# Mutating a minibinder against a plasmid stabilization protein

The target is a plasmid stabilization system protein from Planctomycetota, or possibly one domain of it.

Target sequence: MDYKLIWSPDALTDIEAIGDYISRDSAFYAESTVLKIYESPQSLVNFPKQGRVIPEIGNQNIRELFVFQYRIIYEIKCDEIHILTVIHGKRLLERDQI

Starting 91-residue minibinder: EDIKDEAKKMVKKMKKLLKKMLKDSKLSEEIQIKIEIAIQQLDLVLEAIYALDEIELDEEELKRTDENYQELMEEMIEFIKKIIKEVAEDQ

Folding the sequences together gives this model.
Amino acid sequence: MDYKLIWSPDALTDIEAIGDYISRDSAFYAESTVLKIYESPQSLVNFPKQGRVIPEIGNQNIRELFVFQYRIIYEIKCDEIHILTVIHGKRLLERDQI
Amino acid sequence: EDIKDEAKKMVKKMKKLLKKMLKDSKLSEEIQIKIEIAIQQLDLVLEAIYALDEIELDEEELKRTDENYQELMEEMIEFIKKIIKEVAEDQ
Repeated sequence: MDYKLIWSPDALTDIEAIGDYISRDSAFYAESTVLKIYESPQSLVNFPKQGRVIPEIGNQNIRELFVFQYRIIYEIKCDEIHILTVIHGKRLLERDQI
Repeated sequence: EDIKDEAKKMVKKMKKLLKKMLKDSKLSEEIQIKIEIAIQQLDLVLEAIYALDEIELDEEELKRTDENYQELMEEMIEFIKKIIKEVAEDQ
């Protein structure tokens, strides 16, 4: 099955905010971090179960992939992988973010 | 016997196998590109495993991570079976 990777607008906004935050200290680090977060989920197209199930959600199709100290929250929907949000690894995930 | 170490080893073995297939087999451009993409995706998988190494996990998180790596290894086995079949059919 060929999965299609889809970035939600919220997730793209999250990456942009992460980049802006890091840019206060280093424009180069901000750029490389944003790129890494954006590129990392591409492997989910072939390995959709690579990320961990999020226990507070309790849905086998809603999982998280770690990149640096960030959590990429995604959902497996039929033949699509939806990137829902990107949060810092220690933040609590709220239902309205998915 | 760490499940995370087994997953890392499996990724590395699959990469070696795919690279050997590129070198030893006369492949169509389409199949060659698929294998090259798969190698790149396996690099991303390995990087994600290493990223989790940098995070301190409690006992429940470790158990959840182990279960997930078992699922990932199953996915990787099915993935390599599909590639082997496509290469064989291309010959």

The target's site includes a helix bearing Ser43 and Asn46, a loop from Phe47 to Val53, and a strand bearing Arg63 and Phe66. Every structure and outcome here is computed; none is measured.

Each mutant is made from, and compared with, the incumbent, the best design so far. Mutated residues are the binder's, and their contact partners are the target's.

## L42Q/M76E

The starting design has no reliable docking position. What happens when Leu42 (helix 2) turns polar and Met76 (helix 3) acidic?

Prediction: Predicted affinity falls, and the start remains the incumbent. Docking stays uncertain, so contacts offer no explanation.

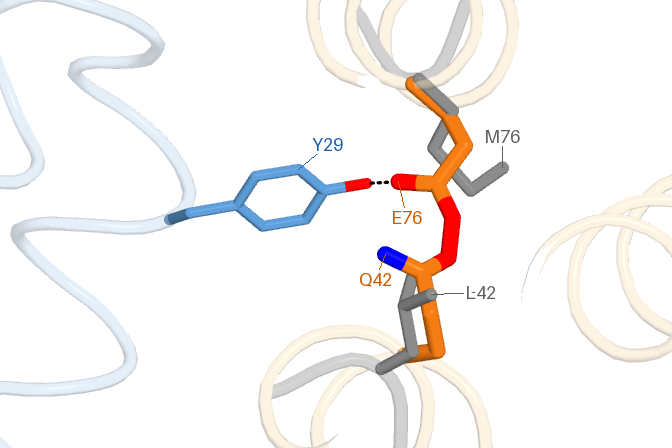
M76E and L42Q near target Tyr29, with the old binder overlaid on the new pose (old side chains gray, new orange, target residues blue). In every panel, a dashed line is a polar contact in that particular model; the description keeps to bonds found in a majority of the models.

## E75L/F79L

Glu75 and Phe79 on helix 3 have no established partners. How does leucine fare at both?

Prediction: Predicted binding is reduced. No dependable pose emerges to show why.

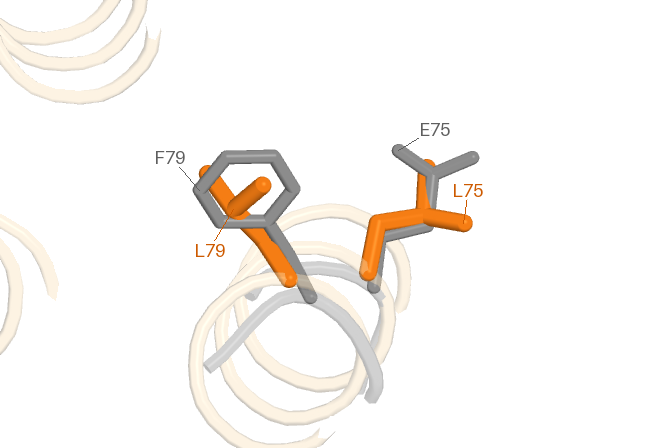
E75L and F79L, with the old binder overlaid on the new pose.

## L44P/N68Q

With contacts still undefined, what if Leu44 (helix 2) becomes proline and Asn68 (helix 3) glutamine?

Prediction: Predicted affinity decreases. Placement remains unresolved, though proline may disturb the helix.

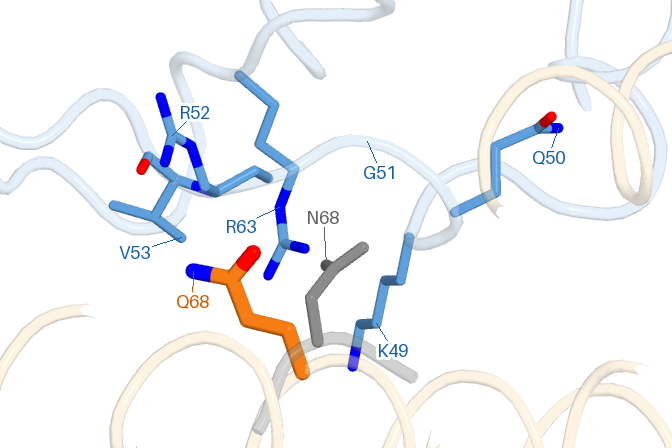
N68Q beside target Lys49 through Val53 and Arg63.

## E71M/M76D

Neither Glu71 nor Met76 has a known partner. What follows from moving a negative charge along helix 3 from 71 to 76?

Prediction: This is a predicted loss, again without a trustworthy pose to interpret.

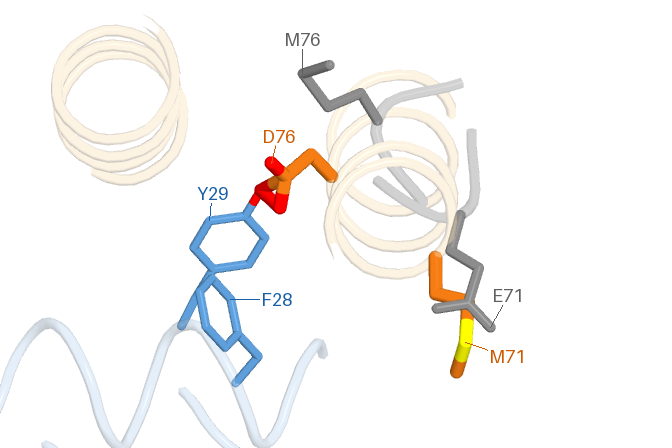
M76D and E71M near target Phe28 and Tyr29, with the old binder overlaid on the new pose.

## A48N/M76L

Ala48 (helix 2) and Met76 (helix 3) lack defined contacts. What do asparagine and leucine do here?

Prediction: The modelled interface improves, and this mutant becomes the incumbent. A credible pose appears: Asn48 hydrogen-bonds to target Ser40 and Gln50 and touches Leu65, while Leu76 rests against Phe47. An aromatic neighbour could explain why leucine fares better at 76 than the acids, although neither mutation is tested alone.

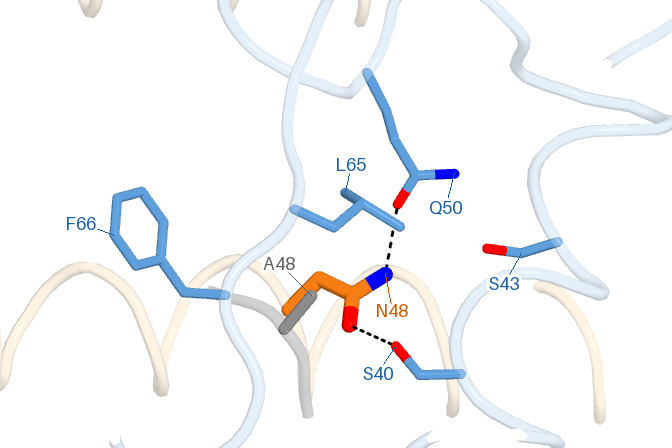
A48N among target Ser40, Ser43, Gln50, Leu65 and Phe66.

## E75K/F79L

On helix 3, Glu75 lies along target Phe47, Pro48 and Lys49, hydrogen-bonding to the Lys49 backbone. Phe79 touches Asn46 and Phe47. What if they become lysine and leucine?

Prediction: Predicted affinity falls sharply. Docking becomes uncertain, perhaps because lysine cannot accept the backbone hydrogen bond and leucine covers less surface.

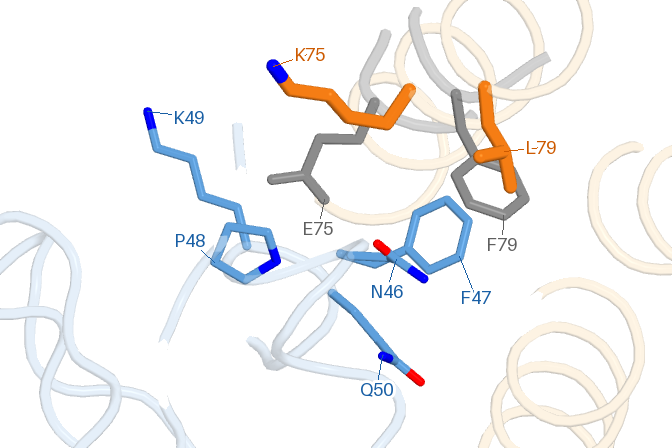
E75K and F79L beside target Asn46 through Gln50.

## R64Y/N68Y

On helix 3, Arg64 touches target Pro55, and Asn68 touches Arg52. How do tyrosines fare here?

Prediction: The modelled interface deteriorates greatly. No reliable pose remains; the rings may crowd the target loop.

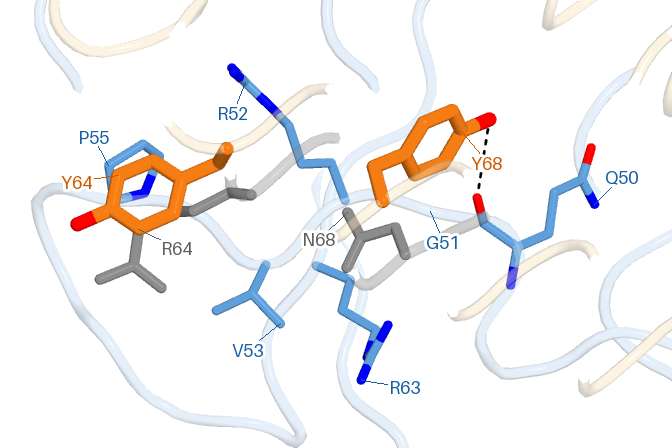
N68Y and R64Y near target Gln50 through Val53, Pro55 and Arg63.

## A38V/Q41N/F79Y

On helix 2, Ala38 has no steady partner, while Gln41 touches target Ser43 and hydrogen-bonds to Asn46. Phe79 (helix 3) meets Asn46 and Phe47. What do valine, a shorter amide and an added hydroxyl bring?

Prediction: Predicted affinity rises greatly, and all three mutations are kept. Val38 grazes Asn46 and Phe47, and Asn41 adds Gln42 to its predecessor's contacts. Tyr79 keeps the ring's packing and hydrogen-bonds to Asp2 and Asn46. Against Phe47, binder Met14 gains contact and binder Leu72 loses it. The hydroxyl plausibly helps, but its share cannot be separated.

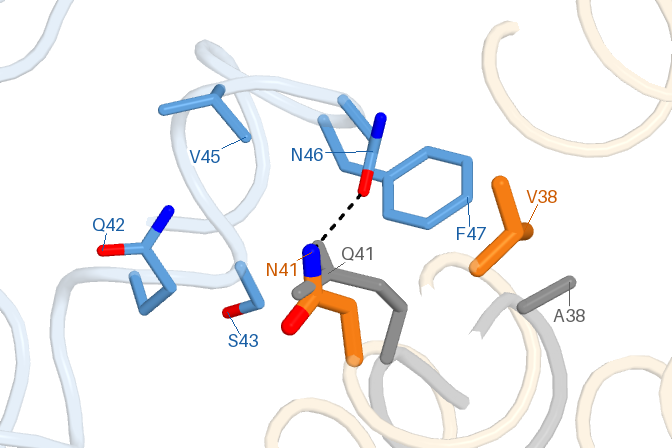
Q41N and A38V beside target Gln42, Ser43, Val45, Asn46 and Phe47.

## V38L/N68A

Val38 (helix 2) only brushes target Asn46 and Phe47. Asn68 (helix 3) touches Arg52 and now hydrogen-bonds to the Lys49 and Gly51 backbone. What if the first grows and the second shrinks?

Prediction: Predicted binding is improved, giving a new incumbent. Leu38 settles against Asn46 and Phe47, while Ala68 keeps only Arg52. Binder Glu61 and Arg64 also reach Arg52, Arg64 bonds to the Val53 backbone, and binder Met14 leaves Phe47. Closer packing may outweigh the lost hydrogen bonds.

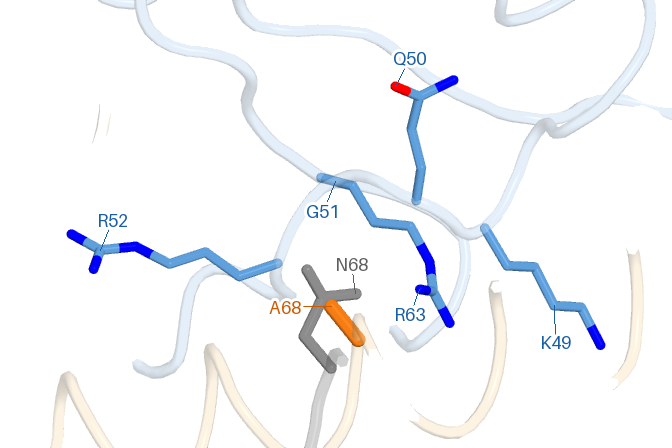
N68A beside target Lys49 through Arg52 and Arg63.

## L52V/L57E

Leu52 (helix 2) rests on target Phe66, and Leu57, in the following loop, skims target Arg52. What comes of valine and glutamate here?

Prediction: Predicted affinity increases, and both mutations carry forward. Val52 still meets Phe66, while Glu57 forms a salt bridge with Arg52, a likely contributor. Binder Asn48 trades its hydrogen bonds with Ser40 and Gln50 for bonding to the Phe66 backbone.

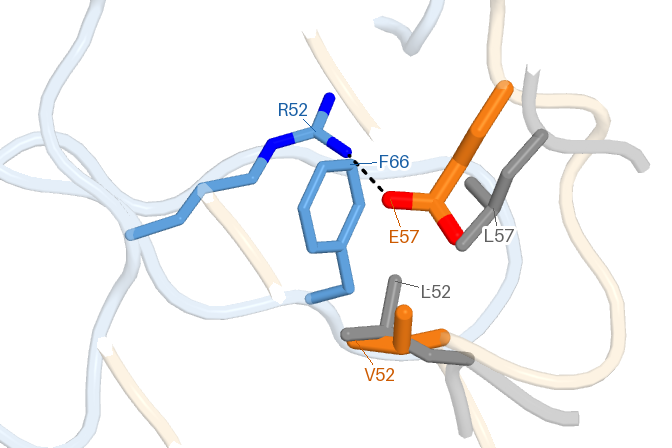
L52V and L57E with target Arg52 and Phe66.

## N41Y/E57R/R64I

Asn41 (helix 2) touches target Gln42 and Ser43 and bonds to Asn46, loop residue Glu57 pairs with Arg52, and Arg64 (helix 3) meets Val53 and Pro55. How do tyrosine, arginine and isoleucine compare?

Prediction: A large predicted loss follows. The pose is no longer dependable; Arg57 may repel Arg52, and Tyr41 may be too bulky.

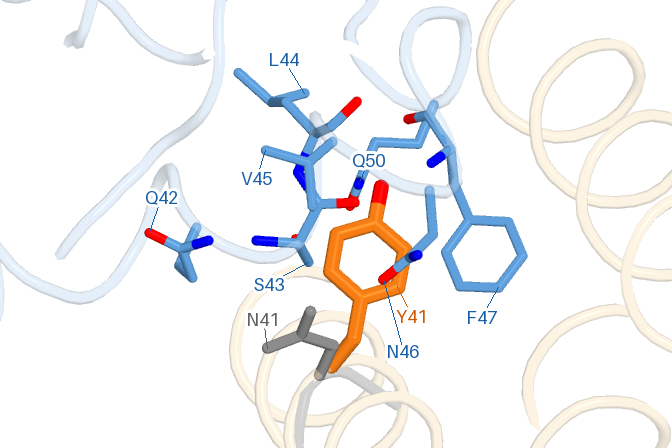
N41Y near target Gln42 through Phe47, with the mutant overlaid on the earlier pose.

## L38E/T65Y

Leu38 (helix 2) lies against target Asn46 and Phe47, and Thr65 (helix 3) hydrogen-bonds to Arg52. What if they become glutamate and tyrosine?

Prediction: Predicted binding is greatly reduced. Glu38 keeps the packing and bonds to Asn46, Tyr65 touches Arg52 and Phe66 and bonds to target Glu64, and binder Ile55 reaches Gln69. However, binder Asn41 loses its Asn46 bond, and Arg52 loses its salt bridge to binder Glu57 and its packing with binder Glu61. The new contacts apparently displace more valuable ones.

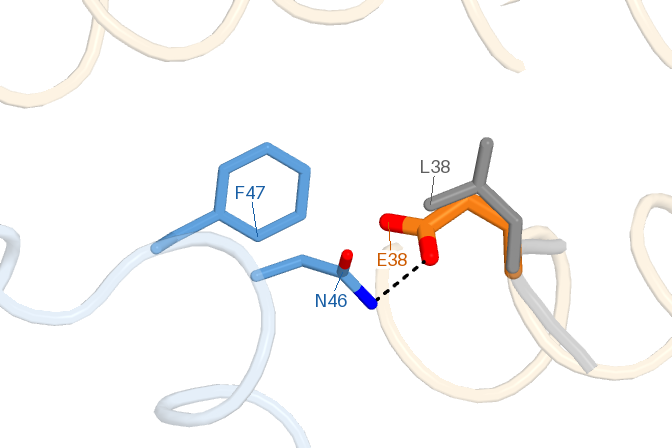
L38E beside target Asn46 and Phe47.

## N48L/E71S/E75V

Asn48 (helix 2) touches target Leu65 and bonds to the Phe66 backbone. On helix 3, Glu71 forms salt bridges with Lys49 and Arg63, and Glu75 bonds to the Lys49 backbone. What do leucine, serine and valine do?

Prediction: Predicted affinity decreases steeply. The binder docks differently, with Leu48 on target Tyr38 and both Ser71 and Val75 at target Glu16. The removed polar groups probably help specify the incumbent's orientation.

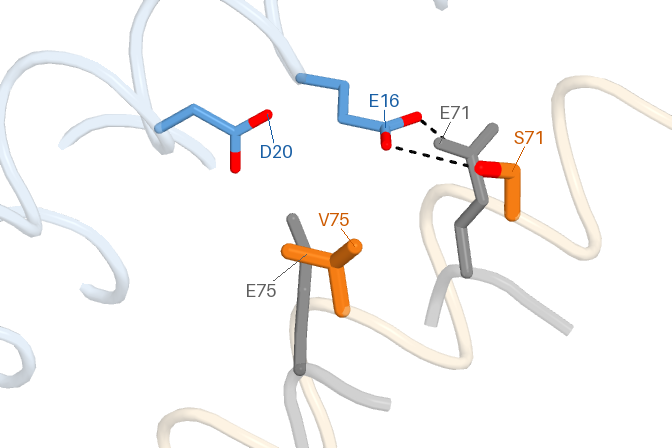
E75V and E71S near target Glu16 and Asp20, with the old binder overlaid on the new pose.

## V52F/L72E

Val52 (helix 2) touches target Phe66, and Leu72 (helix 3) now contacts Phe47 and Gln50. How do a ring and an acid fare?

Prediction: The modelled interface deteriorates severely. Docking is unresolved, possibly because burying charge beside Phe47 is costly or Phe52 does not fit.

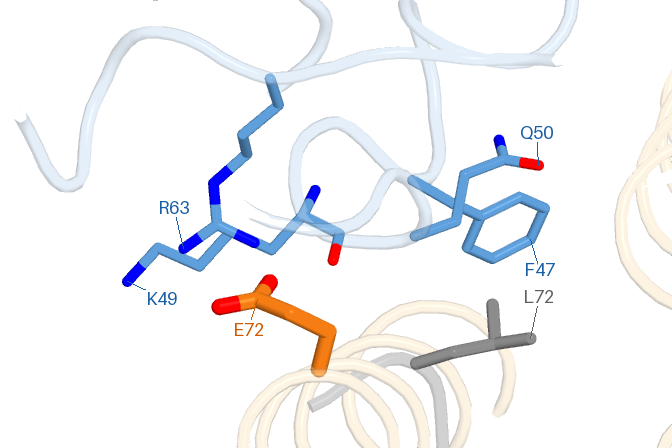
L72E near target Phe47, Lys49, Gln50 and Arg63, with the mutant overlaid on the earlier pose.

## E61L/E71K

On helix 3, Glu61 forms a salt bridge with target Arg52, as Glu71 does with Lys49 and Arg63. What if they become leucine and lysine?

Prediction: Predicted affinity falls far below the incumbent's. No convincing pose survives. Leucine cannot pair with a charge, and lysine probably repels its basic neighbours.

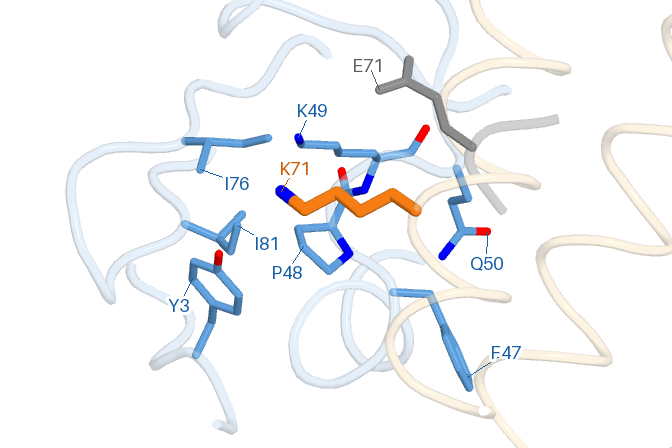
E71K near target Tyr3 and Phe47 through Gln50, with the mutant overlaid on the earlier pose.

## E60T/E75F

On helix 3, Glu60 grazes target Pro55, while Glu75 lines Phe47 through Lys49 and bonds to the backbone. What do threonine and phenylalanine change?

Prediction: The predicted loss is large. Thr60 has no steady partner, and Phe75 keeps Phe47 and Pro48 but loses Lys49. Binder Glu61 gains Pro55, but binder Leu72 leaves Gln50, and target Asp2 loses its Tyr79 packing and its salt bridge with binder Lys82. A ring seems a poor substitute for the backbone bond.

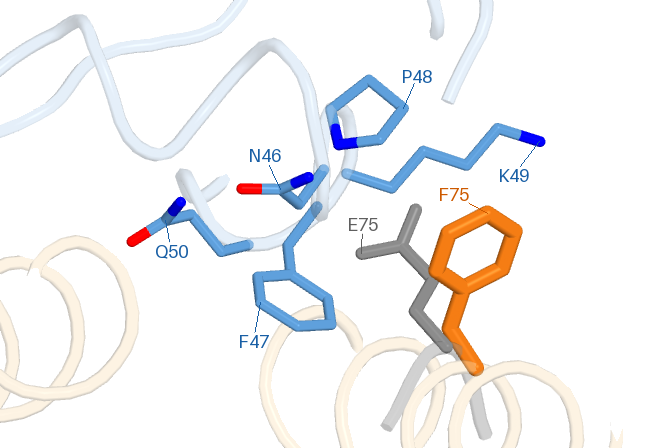
E75F beside target Asn46 through Gln50.

## E71Q/E75Q

Glu71 pairs with target Lys49 and Arg63, and Glu75 bonds to the Lys49 backbone. What if these helix 3 acids become similarly shaped amides?

Prediction: Predicted binding is reduced. Gln75 retains its contacts, and Gln71 touches Lys49 and hydrogen-bonds to Arg63, but its salt bridges are gone. This suggests that charge itself matters.

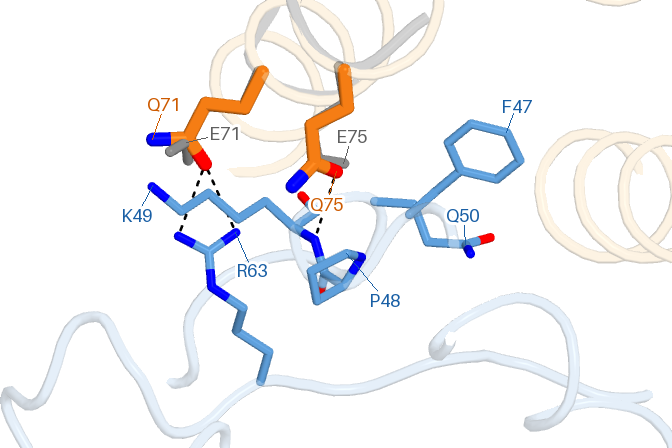
E75Q and E71Q beside target Phe47 through Gln50 and Arg63.

## What the target wants

The best design, A38L/Q41N/A48N/L52V/L57E/N68A/M76L/F79Y, has a confidently modelled interface and far better predicted binding than the start.

Final sequence: EDIKDEAKKMVKKMKKLLKKMLKDSKLSEEIQIKIEILIQNLDLVLENIYAVDEIEEDEEELKRTDEAYQELMEELIEYIKKIIKEVAEDQ

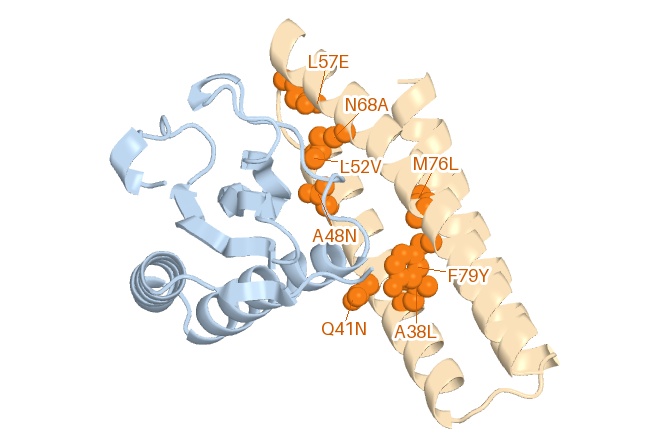
The final complex, with the target pale blue, the binder pale orange and side chains differing from the start as orange spheres.

Because mutations always come in groups, individual preferences are inferences. The predictions favor hydrophobic cover for target Phe47, from binder Leu38, Leu42, Val45, Leu72 and Leu76, and for target Phe66, from binder Ala51, Val52 and Ile55.

They favor acids facing the basic residues: binder Glu57 and Glu61 at Arg52, and Glu71 at Lys49 and Arg63. They also favor hydrogen bonds from binder Asn41 to Asn46, Tyr79 to Asp2 and Asn46, Asn48 to the Phe66 backbone, and Glu75 to the Lys49 backbone. A small residue suits binder position 68.

In the binder, the predictions disfavor acids at 38, 72 and 76, tyrosine at 41, 64, 65 and 68, and removing or reversing the negative charge at 57, 61, 71 and 75.